Replacements in a nanobody against a bacterial four helix bundle protein

The target, a bacterial four helix bundle protein: MKEEGKKYENDLEKRTFRFSVDVIKFLKTIKYSKENDVLKYQLAKAATSIGANYEEAQGAFSKEDFKYKISICFREAKEANYWLRILKEVGISNNETLYDLIQESSELKNIFGSIMKKIHFRKDV

The starting nanobody, numbered sequentially along its chain: QLQLVESGGGLVQAGGSMRLSCAASRNARILWMGWHRQAPGKQRELVAKINKKGAEYADSVKGRFTISRDNTKNTVYLQMNSLKVEDTAVYYCAAFSMALFEDYWGQGTQVTVSS

In silico complex, binder last:
Amino acid sequence: MKEEGKKYENDLEKRTFRFSVDVIKFLKTIKYSKENDVLKYQLAKAATSIGANYEEAQGAFSKEDFKYKISICFREAKEANYWLRILKEVGISNNETLYDLIQESSELKNIFGSIMKKIHFRKDV
Amino acid sequence: QLQLVESGGGLVQAGGSMRLSCAASRNARILWMGWHRQAPGKQRELVAKINKKGAEYADSVKGRFTISRDNTKNTVYLQMNSLKVEDTAVYYCAAFSMALFEDYWGQGTQVTVSS
Repeated sequence: MKEEGKKYENDLEKRTFRFSVDVIKFLKTIKYSKENDVLKYQLAKAATSIGANYEEAQGAFSKEDFKYKISICFREAKEANYWLRILKEVGISNNETLYDLIQESSELKNIFGSIMKKIHFRKDV
Repeated sequence: QLQLVESGGGLVQAGGSMRLSCAASRNARILWMGWHRQAPGKQRELVAKINKKGAEYADSVKGRFTISRDNTKNTVYLQMNSLKVEDTAVYYCAAFSMALFEDYWGQGTQVTVSS
């Protein structure tokens, strides 16, 4: 039987959804503290906003609405990457899972950055 | 290159029905597809468009026309019921590719509604 592997990761809608879920699962492994609660909230908000705004972009009927939603996805991917790198530096959790999430957030940032470049170039031409 | 090919037009009696089809030549990550029409001496106007979340219709066709999409075939359909003489126009398929960030248009298909 041929594998269906990696189709999920190549579908950006499903990939951003999975990232949201993986971040939330990761945050559940972090011990509660008032200090950590702020970091957990900020990361959860940024990470889940990537997929939420990409989902909304699928319902766009104008180039401007689509562009705007993608720009939010790009900003939120950069922010999620930032918070994940903060968590690495303060040593709060398991480094292997955290490294995977840092890498994925960076890849999502690069993907949305590339889409933004295409949108800007095509609009001007 | 993405090409849009319309089919299904022709002559129909008022009160009748007709179905238009439009196929995209390849999958270019099409965000929305739709139909516009242009009657003689008039500007091209939106009839209907559809994306993954739903469809929009011109007020003049609501309740009579239905747009649908088969993503496995990159094809959009326009079911036109209760046709009126005022629906006579060249109907153009349109699509927007989010991979290419461009609009694409078909060559048009004539729909003529006789009384």

All structures and outcomes here come from computational predictions of the interface, not from measurements.

Q: Suppose the binder changes phenylalanine 96 to proline and aspartate 103 to isoleucine. In CDR3, Phe96 rests against target Lys63 and Asp103 forms a salt bridge with it. What happens to binding?

A: Predicted binding falls sharply, and the starting design remains the parent sequence. The mutant cannot be placed reliably on the target. Proline may distort the base of the loop, though either replacement could be responsible.

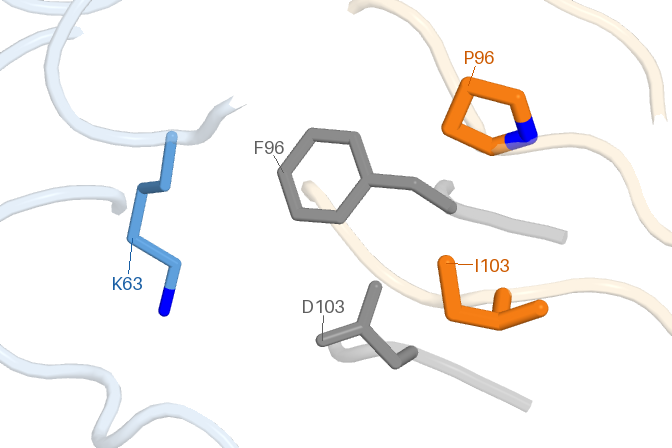
Phenylalanine 96 to proline and aspartate 103 to isoleucine near target Lys63, with old side chains gray, new ones orange and target residues blue. Only one of the repeated predictions is pictured each time, with dashes for its possible hydrogen bonds; the description keeps to bonds found in a majority of the models.

Q: Binder Glu56 in CDR2 lies against target Phe61, while binder Asp103 pairs with target Lys63. Would glutamate 56 to leucine and aspartate 103 to glutamate alter binding?

A: Yes, it is predicted to strengthen, and this mutant becomes the parent sequence. Leu56 still meets target Phe61, and a hydrophobic side chain plausibly suits that ring better than a charged one. Glu103 gives up the salt bridge, which thus seems dispensable, and binder Phe101 trades target Lys63 and Arg122 for Ile115 and Lys118.

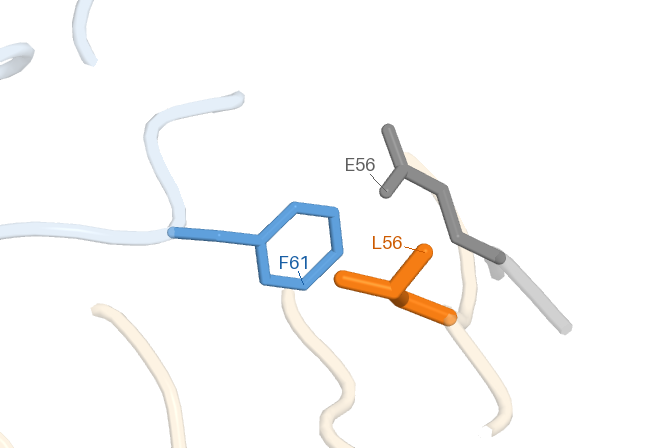
Glutamate 56 to leucine beside target Phe61.

Q: Binder Asn51 in CDR2 hydrogen bonds to the backbone of target Gly59 and Ala60, and binder Phe101 in CDR3 sits among target Phe66, Ile115, Lys118 and Ile119. Do asparagine 51 to phenylalanine and phenylalanine 101 to valine make the binder stick better?

A: No, modelled binding is far worse, with no trustworthy arrangement of the complex. Phenylalanine's side chain cannot make those hydrogen bonds, and valine is probably too small to cover the hydrophobic patch.

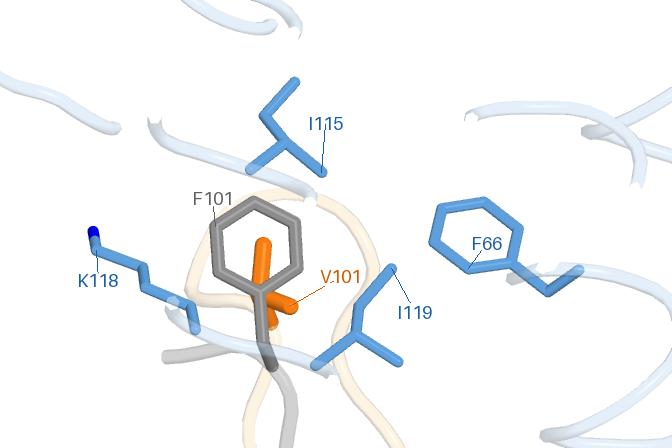
Phenylalanine 101 to valine among target Phe66, Ile115, Lys118 and Ile119.

Q: Binder Arg29 in CDR1 touches target Glu9, and binder Glu102 in CDR3 grazes target Lys63. What happens with arginine 29 to lysine and glutamate 102 to arginine?

A: Predicted binding stays put, as does the parent sequence. Lys29 has no lasting partner, while Arg102 reaches target Arg122, Val125 and the backbone of Lys123. These added contacts near the target's end bring no evident net benefit.

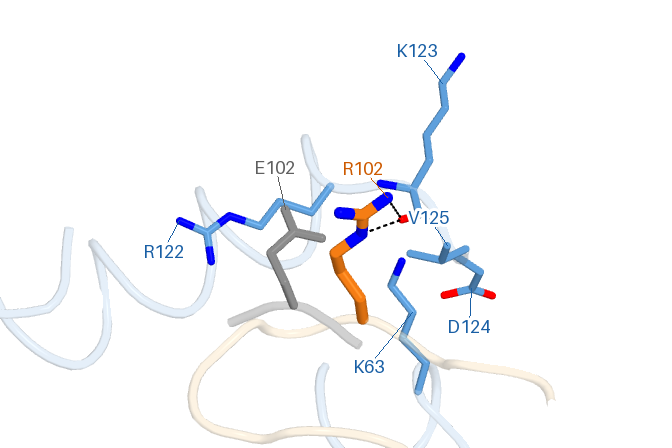
Glutamate 102 to arginine with target Lys63, Arg122, Lys123 and Val125.

Q: Would arginine 29 to isoleucine, asparagine 51 to serine and phenylalanine 101 to tyrosine change binding? The old residues meet the target at Glu9, the Gly59 and Ala60 backbone, and the Phe66 patch, respectively.

A: Yes, it is expected to be much weaker. The binder shifts, Ile29 has no stable contact, and Ser51 keeps the hydrogen bond to target Gly59 but not Ala60. Binder Lys53 swaps its salt bridge from target Glu55 to target Glu56. Serine may be too short to secure this stretch of backbone.

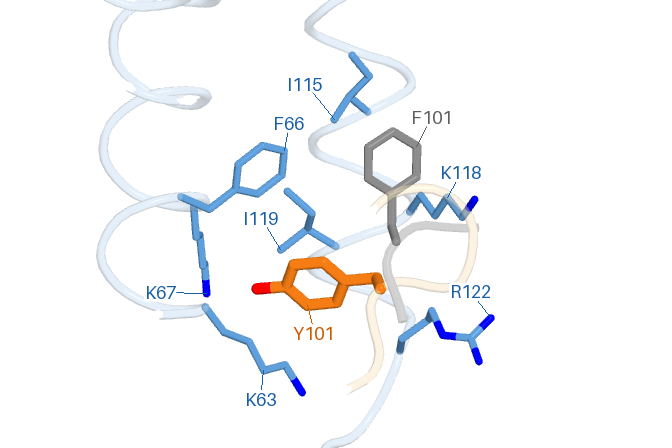
Phenylalanine 101 to tyrosine with target Lys63, Phe66, Ile119 and Arg122.

Q: Do arginine 29 to isoleucine and asparagine 51 to serine improve binding alongside methionine 98 to leucine, a CDR3 position that leans on target Phe66?

A: No, computed binding is again far worse. Leu98 keeps that contact, but the hydrogen bond to target Ala60 and the salt bridge to target Glu55 disappear again. This implicates the shared replacements, most plausibly the serine.

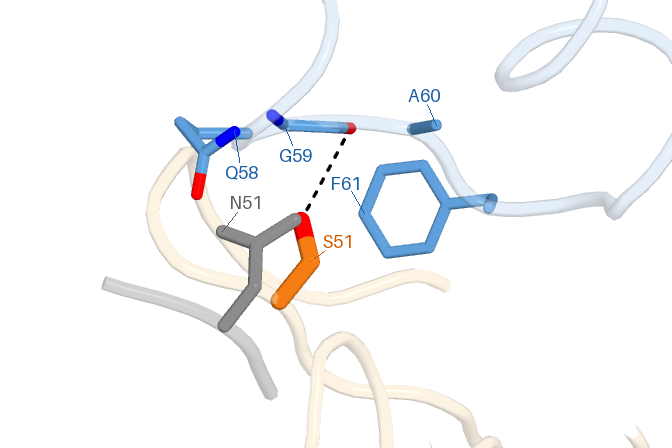
Asparagine 51 to serine beside target Gln58, Gly59, Ala60 and Phe61.

Q: What follows from arginine 29 to aspartate, phenylalanine 101 to tyrosine and glutamate 102 to leucine? The old residues touch target Glu9, the Phe66 patch and, faintly, Lys63.

A: Predicted binding holds level, and the mutant is not kept. Tyr101 retains the patch and hydrogen bonds to target Glu9, which Asp29 only brushes. Leu102 meets target Arg122 and Lys123. The contacts do not explain the lack of gain.

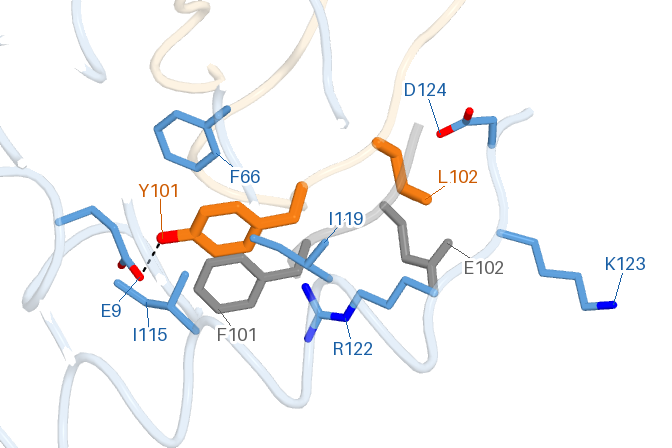
Phenylalanine 101 to tyrosine and glutamate 102 to leucine with target Glu9, Phe66, Arg122 and Lys123.

Q: Would arginine 29 to glycine and methionine 98 to isoleucine, at positions touching target Glu9 and Phe66, make any difference?

A: Yes, modelled binding weakens. Ile98 stays on target Phe66, but the binder moves and its Phe101 leaves target Ile115 and Lys118. Flexible glycine or branched isoleucine may change how the loops sit.

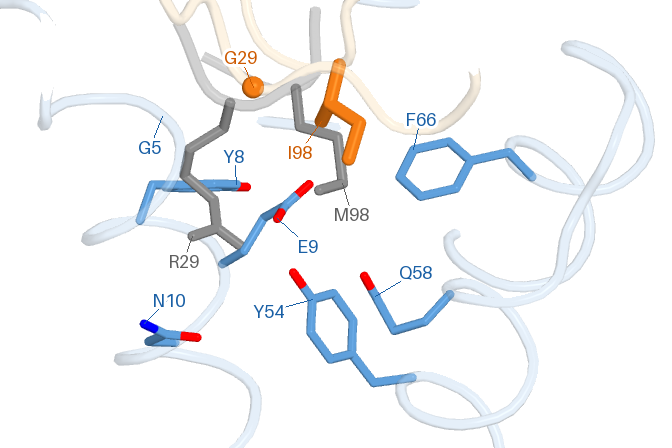
Methionine 98 to isoleucine and arginine 29 to glycine with target Gly5, Glu9 and Phe66.

Q: In CDR1, binder Arg29 touches target Glu9 and binder Trp32 presses on target Phe61. Do arginine 29 to lysine and tryptophan 32 to serine help?

A: No, predicted binding drops steeply, and no dependable complex emerges. Lys29 is tolerated in an earlier mutant, so losing the large ring at 32 is the likelier cause.

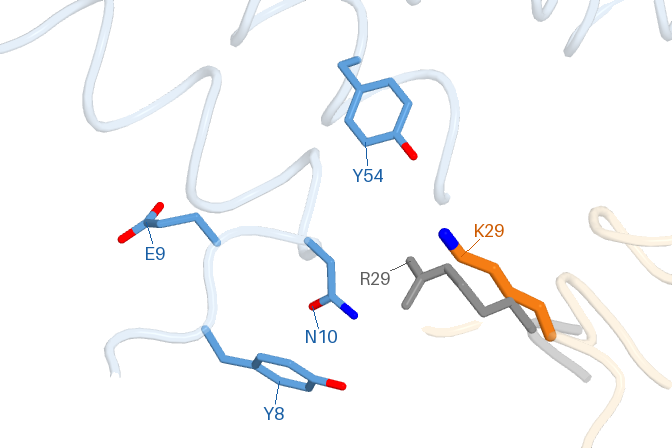
Arginine 29 to lysine near target Tyr8, Glu9, Asn10 and Tyr54.

Q: What happens with just arginine 29 to aspartate and phenylalanine 101 to tyrosine, facing target Glu9 and the Phe66 patch?

A: Computed binding is about the same, so the parent sequence stands. Tyr101 covers the same patch as phenylalanine, and Asp29 holds no consistent contact. The positive charge at 29 appears unnecessary.

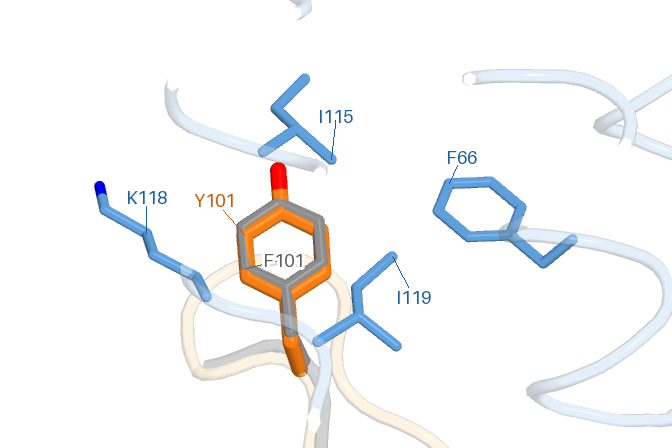
Phenylalanine 101 to tyrosine among target Phe66, Ile115, Lys118 and Ile119.

Q: Binder Leu31 in CDR1 nestles against target Gln58 and Phe66, while binder Trp32 and, marginally, Gly54 meet target Phe61. Would leucine 31 to tyrosine, tryptophan 32 to leucine and glycine 54 to serine affect binding?

A: Yes, it is predicted to be far weaker, and the binder's placement is uncertain. Crowding at 31, a missing ring at 32 or a strained CDR2 turn at 54 could each contribute.

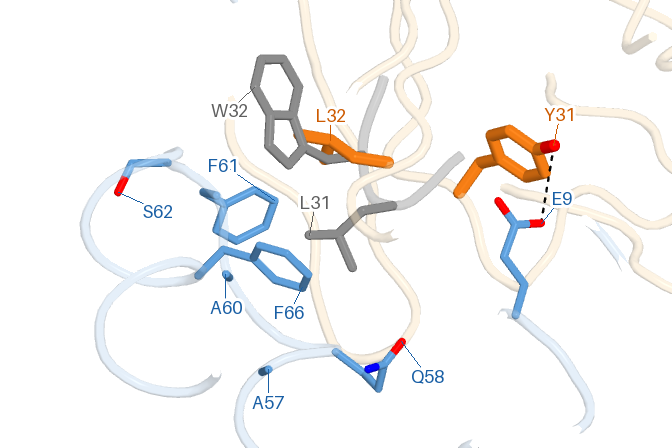
Leucine 31 to tyrosine and tryptophan 32 to leucine with target Gln58, Phe61 and Phe66.

Q: Binder Asn27 hydrogen bonds to target Glu9, which binder Arg29 also touches, and binder Asn51 holds the target backbone. Do asparagine 27 to tyrosine, arginine 29 to tyrosine and asparagine 51 to valine tighten binding?

A: No, expected binding is much poorer, without a credible bound structure. Valine's side chain cannot hydrogen bond, which fits the other losses at 51, although the bulky tyrosines may share the blame.

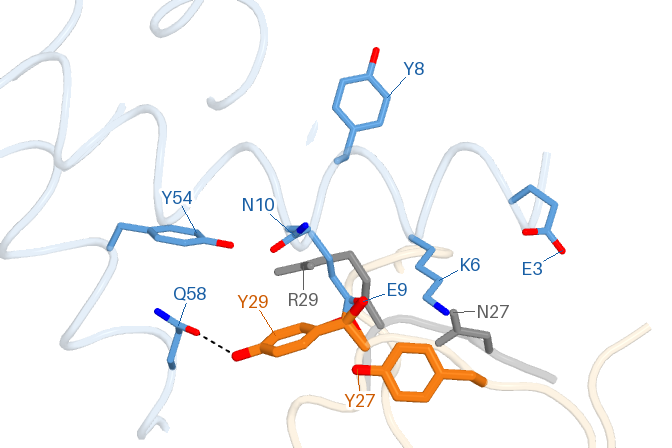
Arginine 29 to tyrosine and asparagine 27 to tyrosine near target Glu9, Asn10 and Tyr54.

Q: Binder Trp32 contacts target Phe61, and binder Glu102 skims target Lys63. What do tryptophan 32 to tyrosine and glutamate 102 to isoleucine do?

A: Predicted binding increases, and both enter the parent sequence. Tyr32 lies on target Phe61 and Ser62 and hydrogen bonds to the backbone of Lys63. Ile102 meets target Arg122, Asp124 and Val125. Tyrosine may suit this loop by offering both a ring and a polar group, but neither replacement is tested alone.

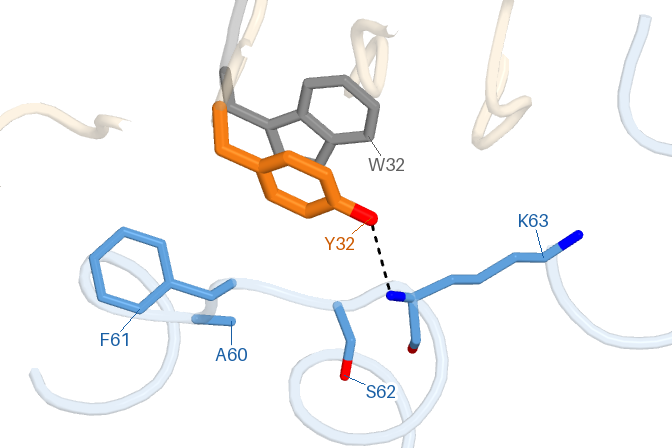
Tryptophan 32 to tyrosine beside target Ala60, Phe61, Ser62 and Lys63.

Q: Binder Met98 and Phe101 share target Phe66, and the backbone of binder Leu100 hydrogen bonds to target Arg122. Would methionine 98 to leucine, leucine 100 to threonine and phenylalanine 101 to tyrosine change binding?

A: Yes, modelled binding is stronger, and all three are carried forward. Leu98 and Tyr101 preserve the hydrophobic contacts, Tyr101 hydrogen bonds to target Glu9, and Thr100 has no regular partner. The same Glu9 bond appears earlier without a gain, so the contacts leave the cause open.

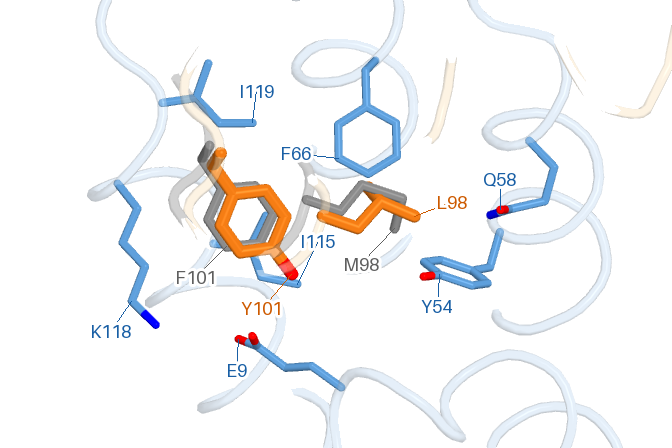
Phenylalanine 101 to tyrosine and methionine 98 to leucine with target Glu9, Phe66, Ile115 and Ile119.

Q: Binder Ile50 scarcely reaches target Phe61, binder Leu98 rests on target Phe66, and binder Tyr104 has no settled contact. Do isoleucine 50 to methionine, leucine 98 to histidine and tyrosine 104 to histidine improve binding?

A: No, it is predicted to be far worse. His98 still meets target Phe66 and His104 gains target Val125, so lost contacts are no explanation. Polar histidine at 98 may suit the hydrophobic surface poorly.

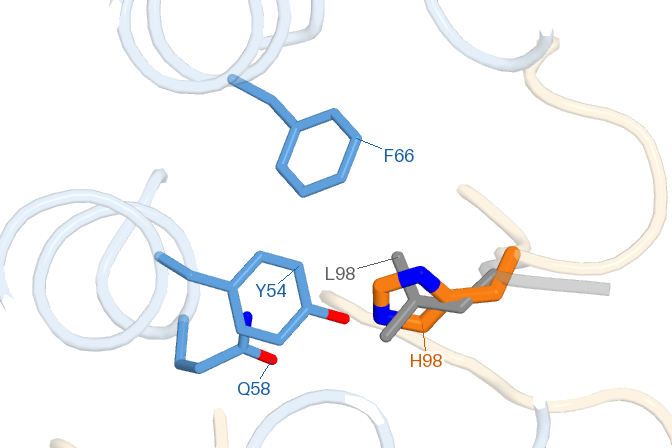
Leucine 98 to histidine with target Tyr54, Gln58 and Phe66.

Q: Binder Leu31 touches target Gln58 and Phe66, whereas binder Ala99 has no firm partner. What happens with leucine 31 to valine and alanine 99 to glutamate?

A: Computed binding decreases greatly. Val31 only grazes target Ala57, Gln58, Ala60 and Phe66, and Glu99 finds no partner either. The shorter valine probably leaves a gap, though the new charge may also matter.

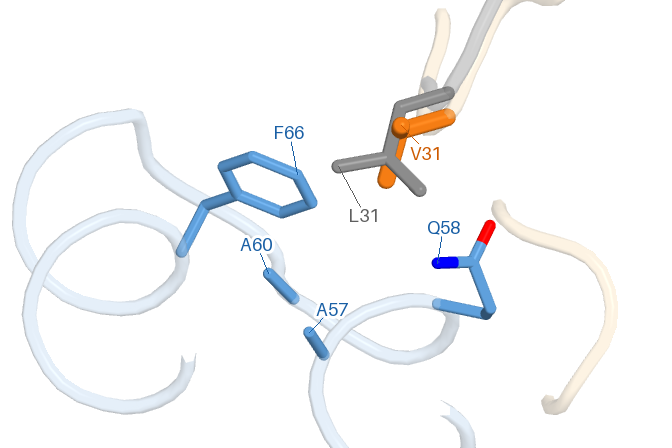
Leucine 31 to valine among target Ala57, Gln58, Ala60 and Phe66.

Q: In CDR2, binder Lys53 forms a salt bridge with target Glu55, and binder Ala55 brushes target Phe61. Would lysine 53 to arginine and alanine 55 to threonine alter binding?

A: No, predicted binding is essentially unchanged, and neither is kept. Arg53 loses the salt bridge but still meets target Gln58, Gly59 and the Glu55 backbone, which may be enough. Thr55 stays peripheral.

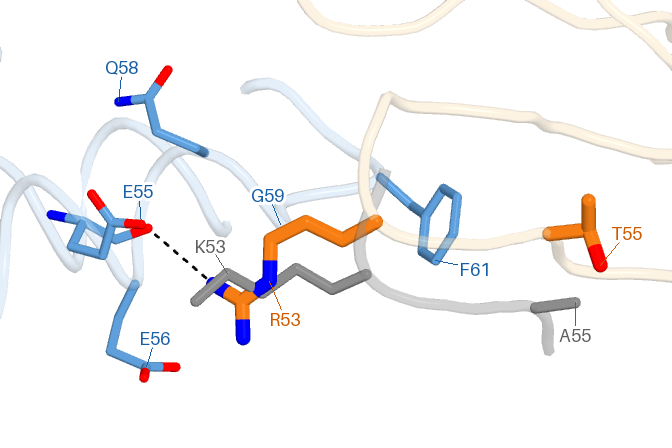
Lysine 53 to arginine and alanine 55 to threonine with target Glu55, Gln58, Gly59 and Phe61.

Q: Binder Arg29 now lies against target Asn10, and binder Leu98 against target Phe66. Do arginine 29 to tyrosine and leucine 98 to aspartate make the binder stick better?

A: No, modelled binding worsens. Tyr29 makes no persistent contact, and Asp98 leaves target Phe66, only skimming Asn10 and Gln58. A short, charged side chain is probably a poor match for that ring.

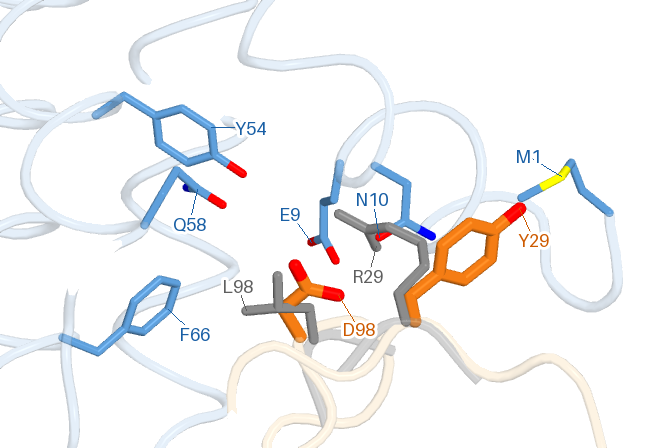
Arginine 29 to tyrosine and leucine 98 to aspartate with target Asn10, Gln58 and Phe66.

The best design carries Tyr32, Leu56, Leu98, Thr100, Tyr101, Ile102 and Glu103. Its interface is confidently modelled, and it is predicted to bind far better than the starting nanobody.

Its sequence: QLQLVESGGGLVQAGGSMRLSCAASRNARILYMGWHRQAPGKQRELVAKINKKGALYADSVKGRFTISRDNTKNTVYLQMNSLKVEDTAVYYCAAFSLATYIEYWGQGTQVTVSS

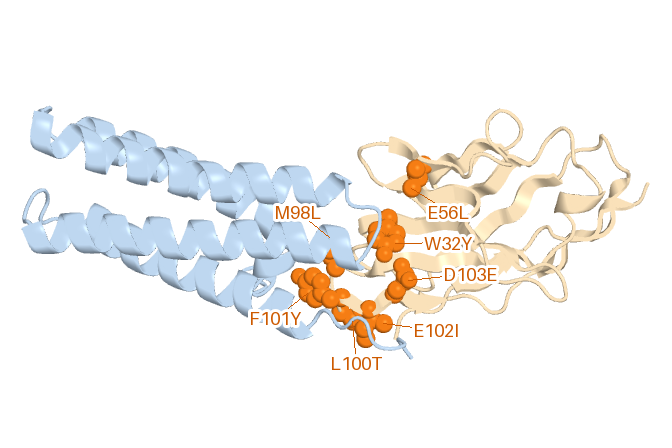
The final complex, with the target pale blue, the binder pale orange and side chains that differ from the start as orange spheres.

The predictions favor a binder that covers two target rings, Phe61 and Phe66. Around the first, they favor an aromatic residue at binder position 32, leucine at 56, and asparagine at 51 to hydrogen bond with the backbone of target Gly59 and Ala60. Around the second, they favor keeping binder Leu31 and Phe96, with leucine or methionine at 98 and phenylalanine or tyrosine at 101, reaching target Ile115, Lys118 and Ile119.

Binder positions 29 and 102 accept varied chemistry, and 53 accepts lysine or arginine. The predictions disfavor mutants that replace Asn51, resize Leu31, remove the ring at 32, 96 or 101, or put a polar residue at 98. Since every mutant combines replacements, these preferences are inferences.